The target is a DUF1330 domain-containing protein: MTAYALAHVRSVELCADIVEYLERIQGTMDPFGGRFAFHGGEKEVVEGAWTGDLILIEFPTLDAVHSWWTSPEYRAIKNLRTDHMAADIVVFDTLPADYNVGATAAKLAKLL

The starting binder is a nanobody (VHH): EVQLVESGGGLVQAGGSLRLSCVASGIISDDDELAWYRQPPGNERDWVATIYKDSTFYADSVKGRFTVSRDNAKNTLYLQMNSLEPEDTATYYCWDAEREIWGQGTLVTVSS

Here is the predicted structure of the unmutated complex.
């Protein structure tokens, strides 16, 4: 199922390496079907507080995300980012089309 | 400088099993992202499997037949290959994504 890489960017030092990373990253994702879904756009805080930036990259499958993340092509550019950015990154799969939040609620109600 | 050395390849009949090893000359840990790739004769190198911490990931063509594992005490990555088919014939390489190094490869030939 569709999968994501999500980054919460706490800080970044803009420099030539970051620009080079941005110029090259799409080429590393293309063989795996990766595309940006959100990258530094406007965020409206509707509850609580949010600091930092959000990046969301979509892939066709979780295996594609991991194949990309460990690929020689991506690893050739990864340090251009990690040397200058403090971020937390997770990858995850999406829920199946028949997911029912009511079933989740029933499971949690049993733990009360 | 860390080196990776694969072993365990050979000739096996279809339906058979082999276990490949990849020994690192340096320390490996759960934080290392390690993978197996294979190159069929006359073709490009294809991703097979990845291990990171407690998670394993597989190409569709090998799911349910191959198992990647590691023994950090021995600095060794393993690939257990079961139910081998002639299309599994390839040179198998290990890849360390953090160090960006390849092993020299071990040939697996699956006869019908």
């Amino acid at each position: 199922m569709t999968a994501y890489a999500l980054a919460h960017v706490r800080s970044v030092e803009l420099c030539a390496d970051i620009v080079e990373y941005l110029e090259r990253i799409q080429g590393t994702m293309d063989p795996f079907g990766g595309r940006f879904a959100f990258h530094g756009g406007e965020k409206e805080v509707v509850e609580g507080a949010w600091t930092g930036d959000l990046i969301l990259i979509e892939f066709p499958t979780l295996d594609a995300v991991h194949s990309w993340w460990t690929s020689p092509e991506y690893r050739a550019i990864k340090n251009l980012r990690t040397d200058h950015m403090a971020a937390d990154i997770v990858v995850f799969d999406t829920l199946p089309a028949d997911y029912n939040v009511g079933a989740t609620a029933a499971k949690l109600a049993k733990l009360l | 400088e860390v080196q990776l050395v694969e072993s365990g390849g050979g000739l096996v009949q279809a339906g058979g099993s082999l276990r490949l090893s990849c020994v690192a000359s340096g320390i490996i840990s759960d934080d290392d992202e390690l993978a197996w790739y294979r190159q069929p004769p006359g073709n490009e190198r294809d991703w097979v499997a990845t291990i990171y911490k407690d998670s394993t990931f597989y190409a569709d063509s090998v799911k349910g037949r191959f198992t990647v594992s590691r023994d950090n005490a021995k600095n060794t990555l393993y690939l257990q290959m079961n139910s081998l088919e002639p299309e599994d014939t390839a040179t198998y390489y290990c890849w360390d994504a953090e160090r960006e190094i390849w092993g020299q490869g071990t040939l697996v030939t699956v006869s019908s």

The site is a mostly helical stretch of the target, from acidic Asp63 past His66, Thr70 and Pro72 to basic Arg75 and Lys78. The binder meets the basic end with Glu33 in CDR1 and Glu98 in CDR3, and lays Trp47, Phe57, Trp95 and Trp102 along the rest. Numbering is sequential along each chain rather than by an antibody scheme.

All structures and binding effects here are computed, not measured. Each mutant is a change to the binder, built on the running best and compared with it.

## Mutant 1

The way I see it, Thr50→Leu/Trp95→Phe is a predicted loss for binding. Trp95 in CDR3 rests on target Pro72 and hydrogen-bonds to the backbone of target Thr70, a residue that binder Thr50 only grazes. Phenylalanine lacks the indole NH, a plausible cause, but the mutant cannot be placed reliably.

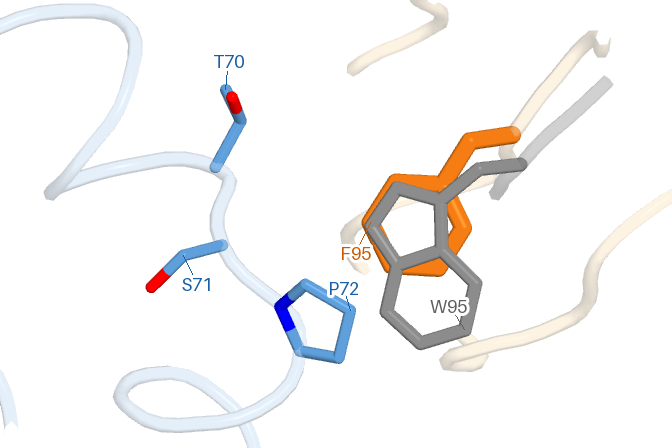
Trp95→Phe by target Thr70 and Pro72, with the old side chain gray, the new one orange and target residues blue. Dashes in these pictures mark polar contacts in a single prediction; the text follows the consensus of the predictions, so the two can differ.

## Mutant 2

After Phe57→Thr/Trp95→Tyr/Glu98→Arg, the predicted affinity is lower. Glu98 forms salt bridges with target Arg75 and Lys78, so arginine probably brings repulsion. Aromatic contacts change too, and no dependable structure emerges.

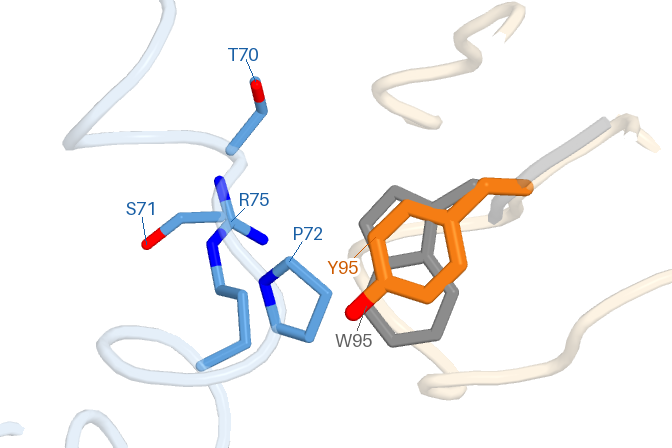
Trp95→Tyr near target Thr70, Pro72 and Arg75, overlaid on the earlier pose.

## Mutant 3

The computed verdict on Phe57→Val/Tyr58→Phe is reduced binding. In CDR2, Phe57 lies against target His66, while Tyr58 hardly reaches target Asp63. Valine may be too short to replace the ring, though the new geometry is uncertain.

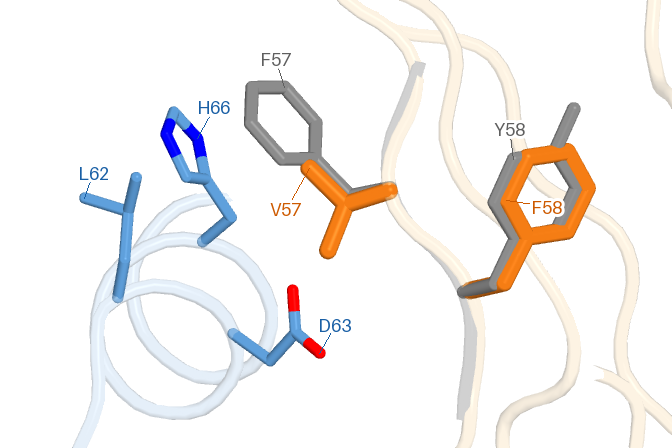
Phe57→Val/Tyr58→Phe near target Asp63 and His66, overlaid on the earlier pose.

## Mutant 4

Introducing Trp95→Val/Ala97→Asp lowers the predicted affinity. Valine cannot make tryptophan's hydrogen bond, and aspartate puts a charge where Ala97 meets target Thr70 and Arg75. Either could hurt, and the new contacts are unresolved.

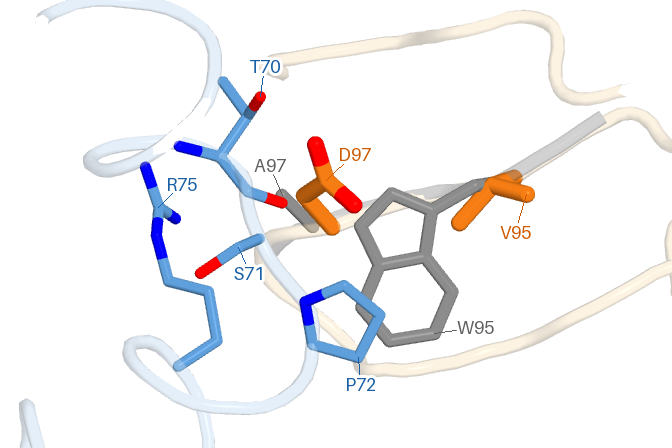
Trp95→Val/Ala97→Asp near target Thr70, Pro72 and Arg75, overlaid on the earlier pose.

## Mutant 5

Modelled binding after Thr50→Arg/Tyr58→Arg/Glu98→Tyr is weaker. No clear binding mode emerges. I suspect the loss of the carboxylate that pairs with target Arg75 and Lys78, although the long arginines could also crowd the interface.

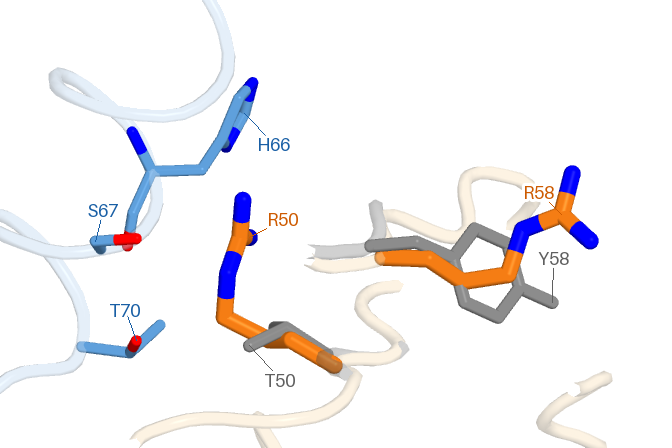
Thr50→Arg/Tyr58→Arg near target His66, Ser67 and Thr70, overlaid on the earlier pose.

## Mutant 6

I read Phe57→Thr/Glu100→Trp as a predicted loss. It removes the ring on target His66 and adds bulk beside target Arg75. The fit is uncertain, and neither substitution can be blamed alone.

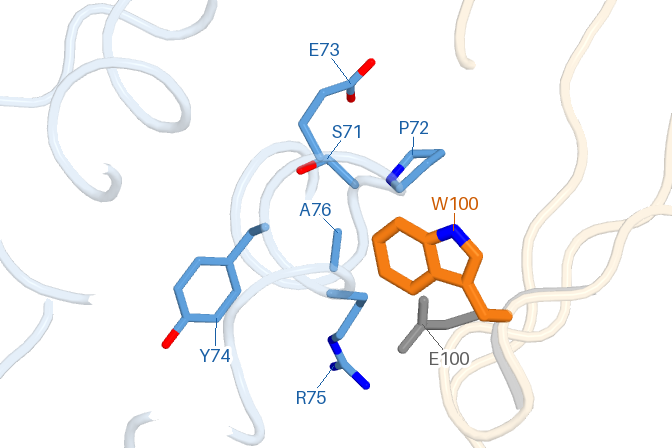
Glu100→Trp near target Pro72, Arg75 and Ala76, overlaid on the earlier pose.

## Mutant 7

After Phe57→Asn/Ala97→Trp/Glu100→Asp, the computed affinity is lower. Target His66 again loses its aromatic partner, and tryptophan may overfill the space by target Thr70 and Arg75. There is no trustworthy structure to check this against.

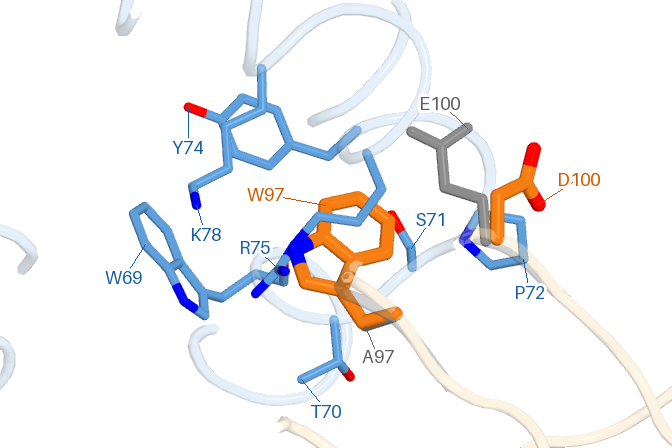
Ala97→Trp/Glu100→Asp near target Thr70 and Arg75, overlaid on the earlier pose.

## Mutant 8

The verdict on Phe57→Glu is reduced predicted binding. This substitution alone leaves the binder without a well-defined placement. Losing the ring against target His66 is a likely reason, and an acid near target Asp63 may add to it.

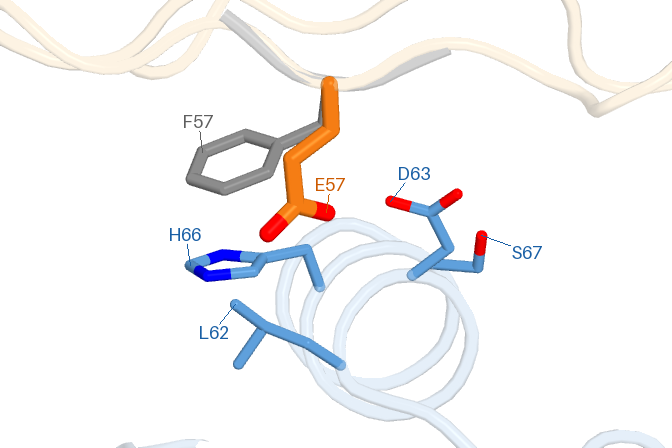
Phe57→Glu near target Asp63 and His66, overlaid on the earlier pose.

## Mutant 9

Introducing Phe57→Tyr/Tyr58→His/Ala97→Met lowers the expected affinity. A ring remains available for target His66 and a nonpolar side chain for target Thr70, yet the complex is poorly defined. The contacts don't explain this one.

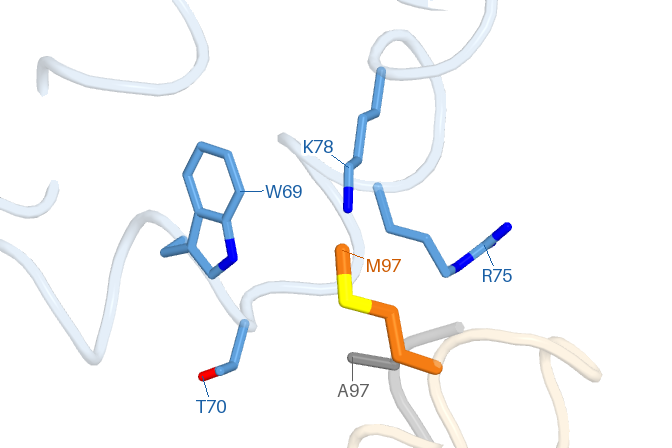
Ala97→Met near target Trp69, Thr70, Arg75 and Lys78.

## Mutant 10

Predicted binding after Glu100→Tyr is much stronger. Glutamate only leans on target Arg75, with no salt bridge. Tyrosine covers target Pro72, Arg75 and Ala76 and hydrogen-bonds to the Pro72 backbone, a broader fit that plausibly helps.

Elsewhere, binder Tyr37 gains a hydrogen bond to the target Thr70 backbone, and the backbone of binder Asp60 gains one to target Asp63. Binder Ala97 slips off target Thr70. This mutant replaces the starting design as the running best.

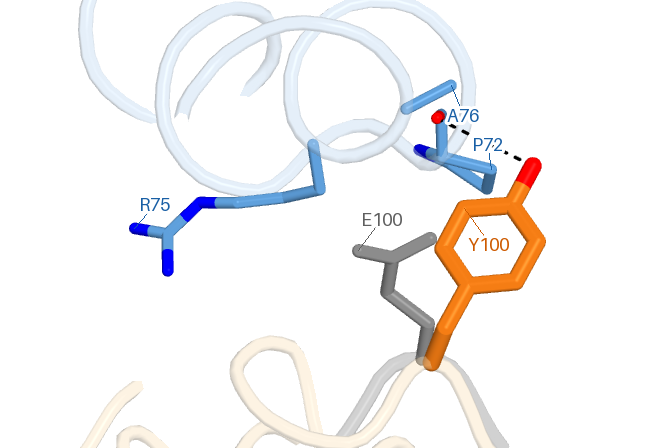
Glu100→Tyr beside target Pro72, Arg75 and Ala76.

## Mutant 11

As I see it, Tyr52→Asn/Ser55→Gly/Ala97→Leu is a large predicted loss. Binder Ala97 touches target Arg75, but neither CDR2 residue has a steady target contact, and the mutant's placement is unclear. Glycine might loosen the loop, though that is a guess.

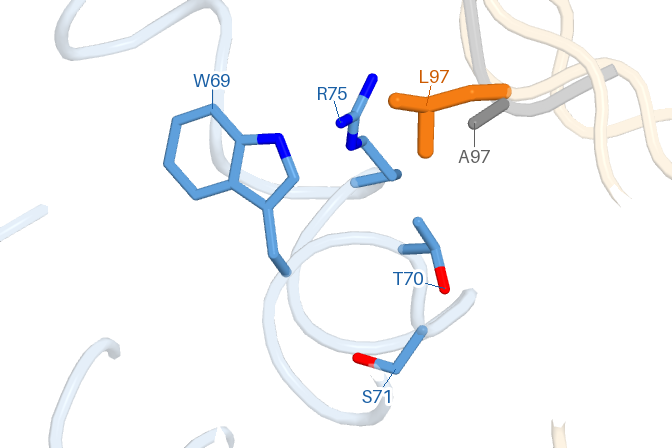
Ala97→Leu near target Thr70 and Arg75, overlaid on the earlier pose.

## Mutant 12

After Tyr58→Gln/Ala97→Leu, the predicted affinity is higher. Leucine reaches target Thr70 as well as Arg75, while glutamine, like tyrosine, only brushes target Asp63. Binder Trp47 also meets target Thr70, and binder Tyr37 bonds to the target Ser67 backbone, though binder Glu98 loses its bridge to target Arg75.

Better packing is a reasonable inference, but neither substitution is isolated. Both carry forward. Since leucine can fit here, suspicion for mutant 11 shifts to its CDR2 changes.

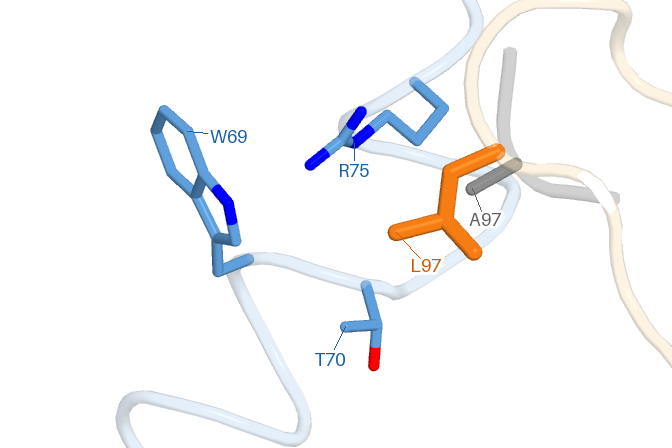
Ala97→Leu beside target Trp69, Thr70 and Arg75.

## Mutant 13

The computed verdict on Trp95→Tyr/Leu97→Tyr is sharply reduced binding. Both original residues engage target Thr70 and Arg75. The tyrosines may miss the backbone hydrogen bond and crowd this patch, but their positions are unreliable.

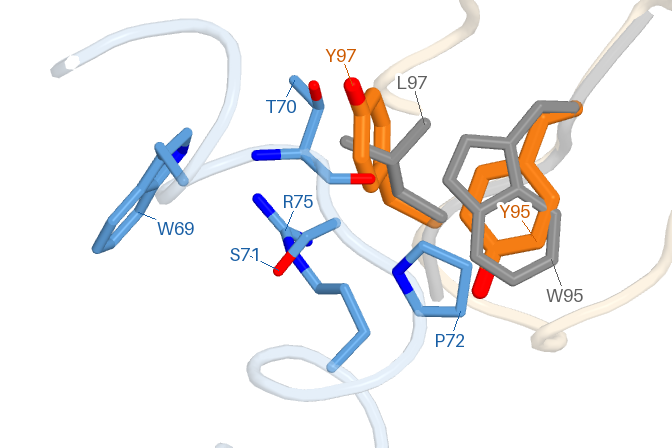
Trp95→Tyr/Leu97→Tyr near target Thr70, Pro72 and Arg75, overlaid on the earlier pose.

## Mutant 14

Introducing Tyr52→Asn/Gln58→Asn/Tyr100→Glu raises the predicted affinity. Binder position 52 still has no steady contact, 58 still grazes target Asp63, and 100 falls back to touching only target Arg75. Binder Tyr37 also loses its bond to target Ser67, and binder Trp95 its packing on target Arg75.

The contacts don't account for the gain, and it doesn't show that glutamate itself beats tyrosine. All three substitutions enter the running best.

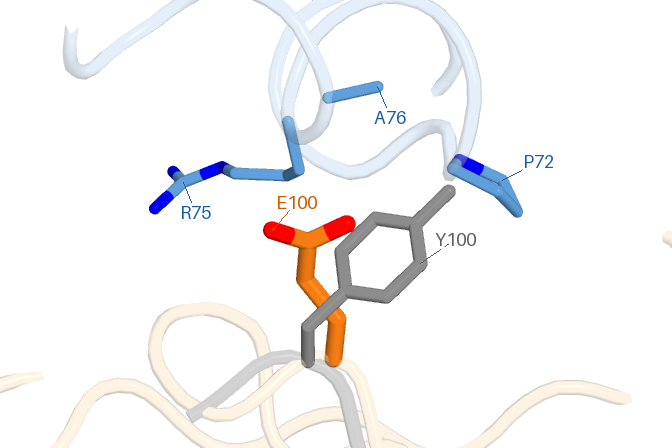
Tyr100→Glu beside target Pro72, Arg75 and Ala76.

## Mutant 15

Modelled binding after Thr50→Val/Phe57→Leu/Leu97→Ile is far weaker. These look conservative, yet no convincing complex results. The ring on target His66 is gone, and β-branched isoleucine may fit target Thr70 and Arg75 less well than leucine.

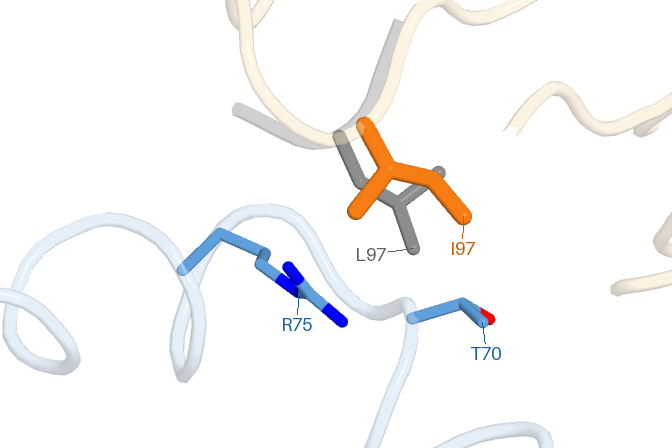
Leu97→Ile beside target Thr70 and Arg75.

## Mutant 16

To my eye, Ala59→Thr/Leu97→Phe is a large predicted loss. Ala59 scarcely meets target Asp63, whereas Leu97 sits against target Thr70 and Arg75, where a rigid ring may not fit. The new arrangement is uncertain.

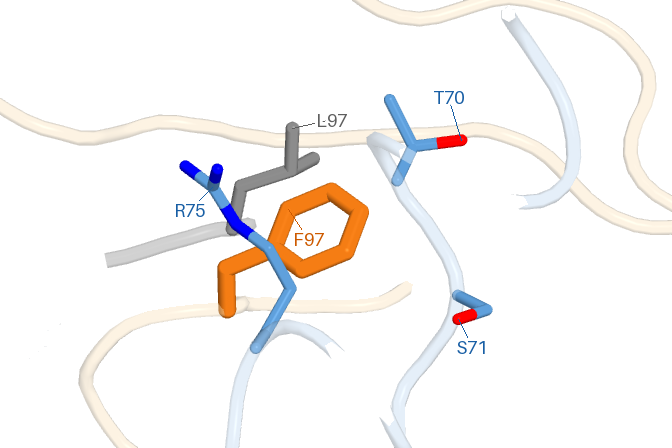
Leu97→Phe beside target Thr70, Ser71 and Arg75.

## Mutant 17

After Ala59→Thr alone, the predicted affinity is about the same. Threonine adds a hydrogen bond to target Asp63, perhaps merely replacing bonds to water. The running best stays, and phenylalanine becomes the likely culprit in mutant 16.

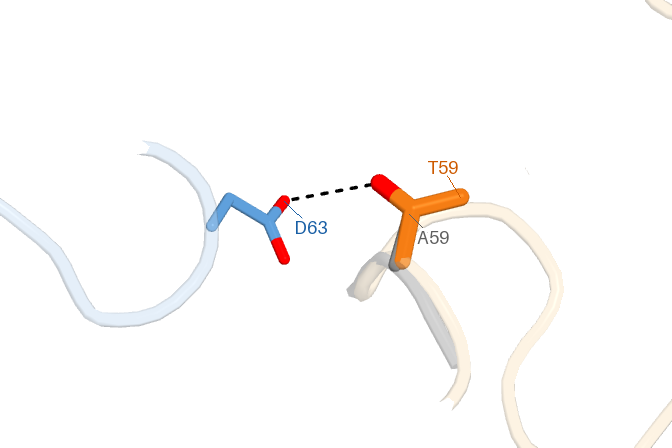
Ala59→Thr beside target Asp63.

## Mutant 18

The verdict on Glu33→Leu/Leu97→Ile/Glu98→Asp is greatly reduced predicted binding. Leucine cannot keep Glu33's hydrogen bond to target Trp69 or its salt bridge to target Arg75. The shorter aspartate may fall short of target Arg75 and Lys78, and isoleucine reshapes the neighboring packing. The complex is ill-defined and the effects cannot be separated.

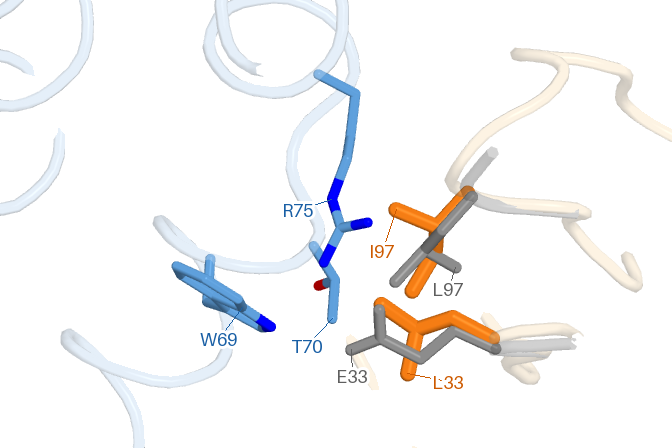
Glu33→Leu/Leu97→Ile near target Trp69, Thr70 and Arg75, overlaid on the earlier pose.

## What the predictions favor

The overall best is mutant 14: EVQLVESGGGLVQAGGSLRLSCVASGIISDDDELAWYRQPPGNERDWVATINKDSTFNADSVKGRFTVSRDNAKNTLYLQMNSLEPEDTATYYCWDLEREIWGQGTLVTVSS

It differs from the start by Tyr52→Asn/Tyr58→Asn/Ala97→Leu and is predicted to bind far better, with a confidently modelled interface.

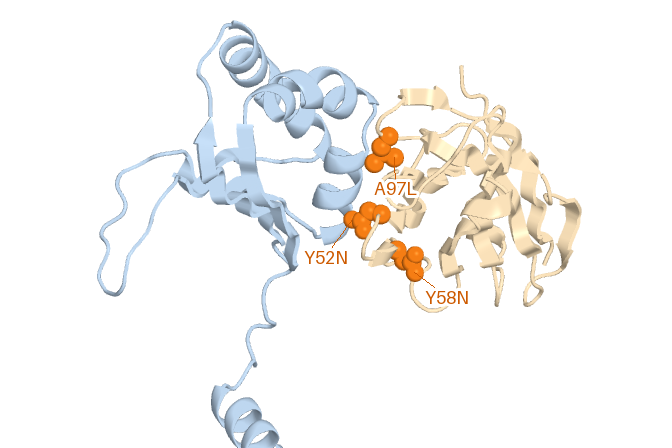
The final complex, with the target pale blue, the binder pale orange and side chains that differ from the start as orange spheres.

The predictions favor an aromatic binder surface along the target's helices: Phe57 on target His66, Trp47 spanning target Asp63 to Thr70, and Trp95 and Trp102 on target Pro72. Binder Trp95 and Tyr37 also hydrogen-bond to target Thr70. Every mutant replacing Phe57 or Trp95 fares worse, though only Phe57 is tested alone.

At the target's basic end, they favor keeping binder Glu33 and Glu98 for salt bridges, with leucine at 97 against target Thr70 and Arg75. Binder position 100 is more permissive: tyrosine helps greatly on the starting design, yet the best design has glutamate. The asparagines at 52 and 58 suit that design without any clear contact role.

The changes to avoid are stripping those rings or carboxylates and putting an aromatic residue at 97. Isoleucine at 97 and glycine at 55 are also suspect, although both appear only alongside other substitutions.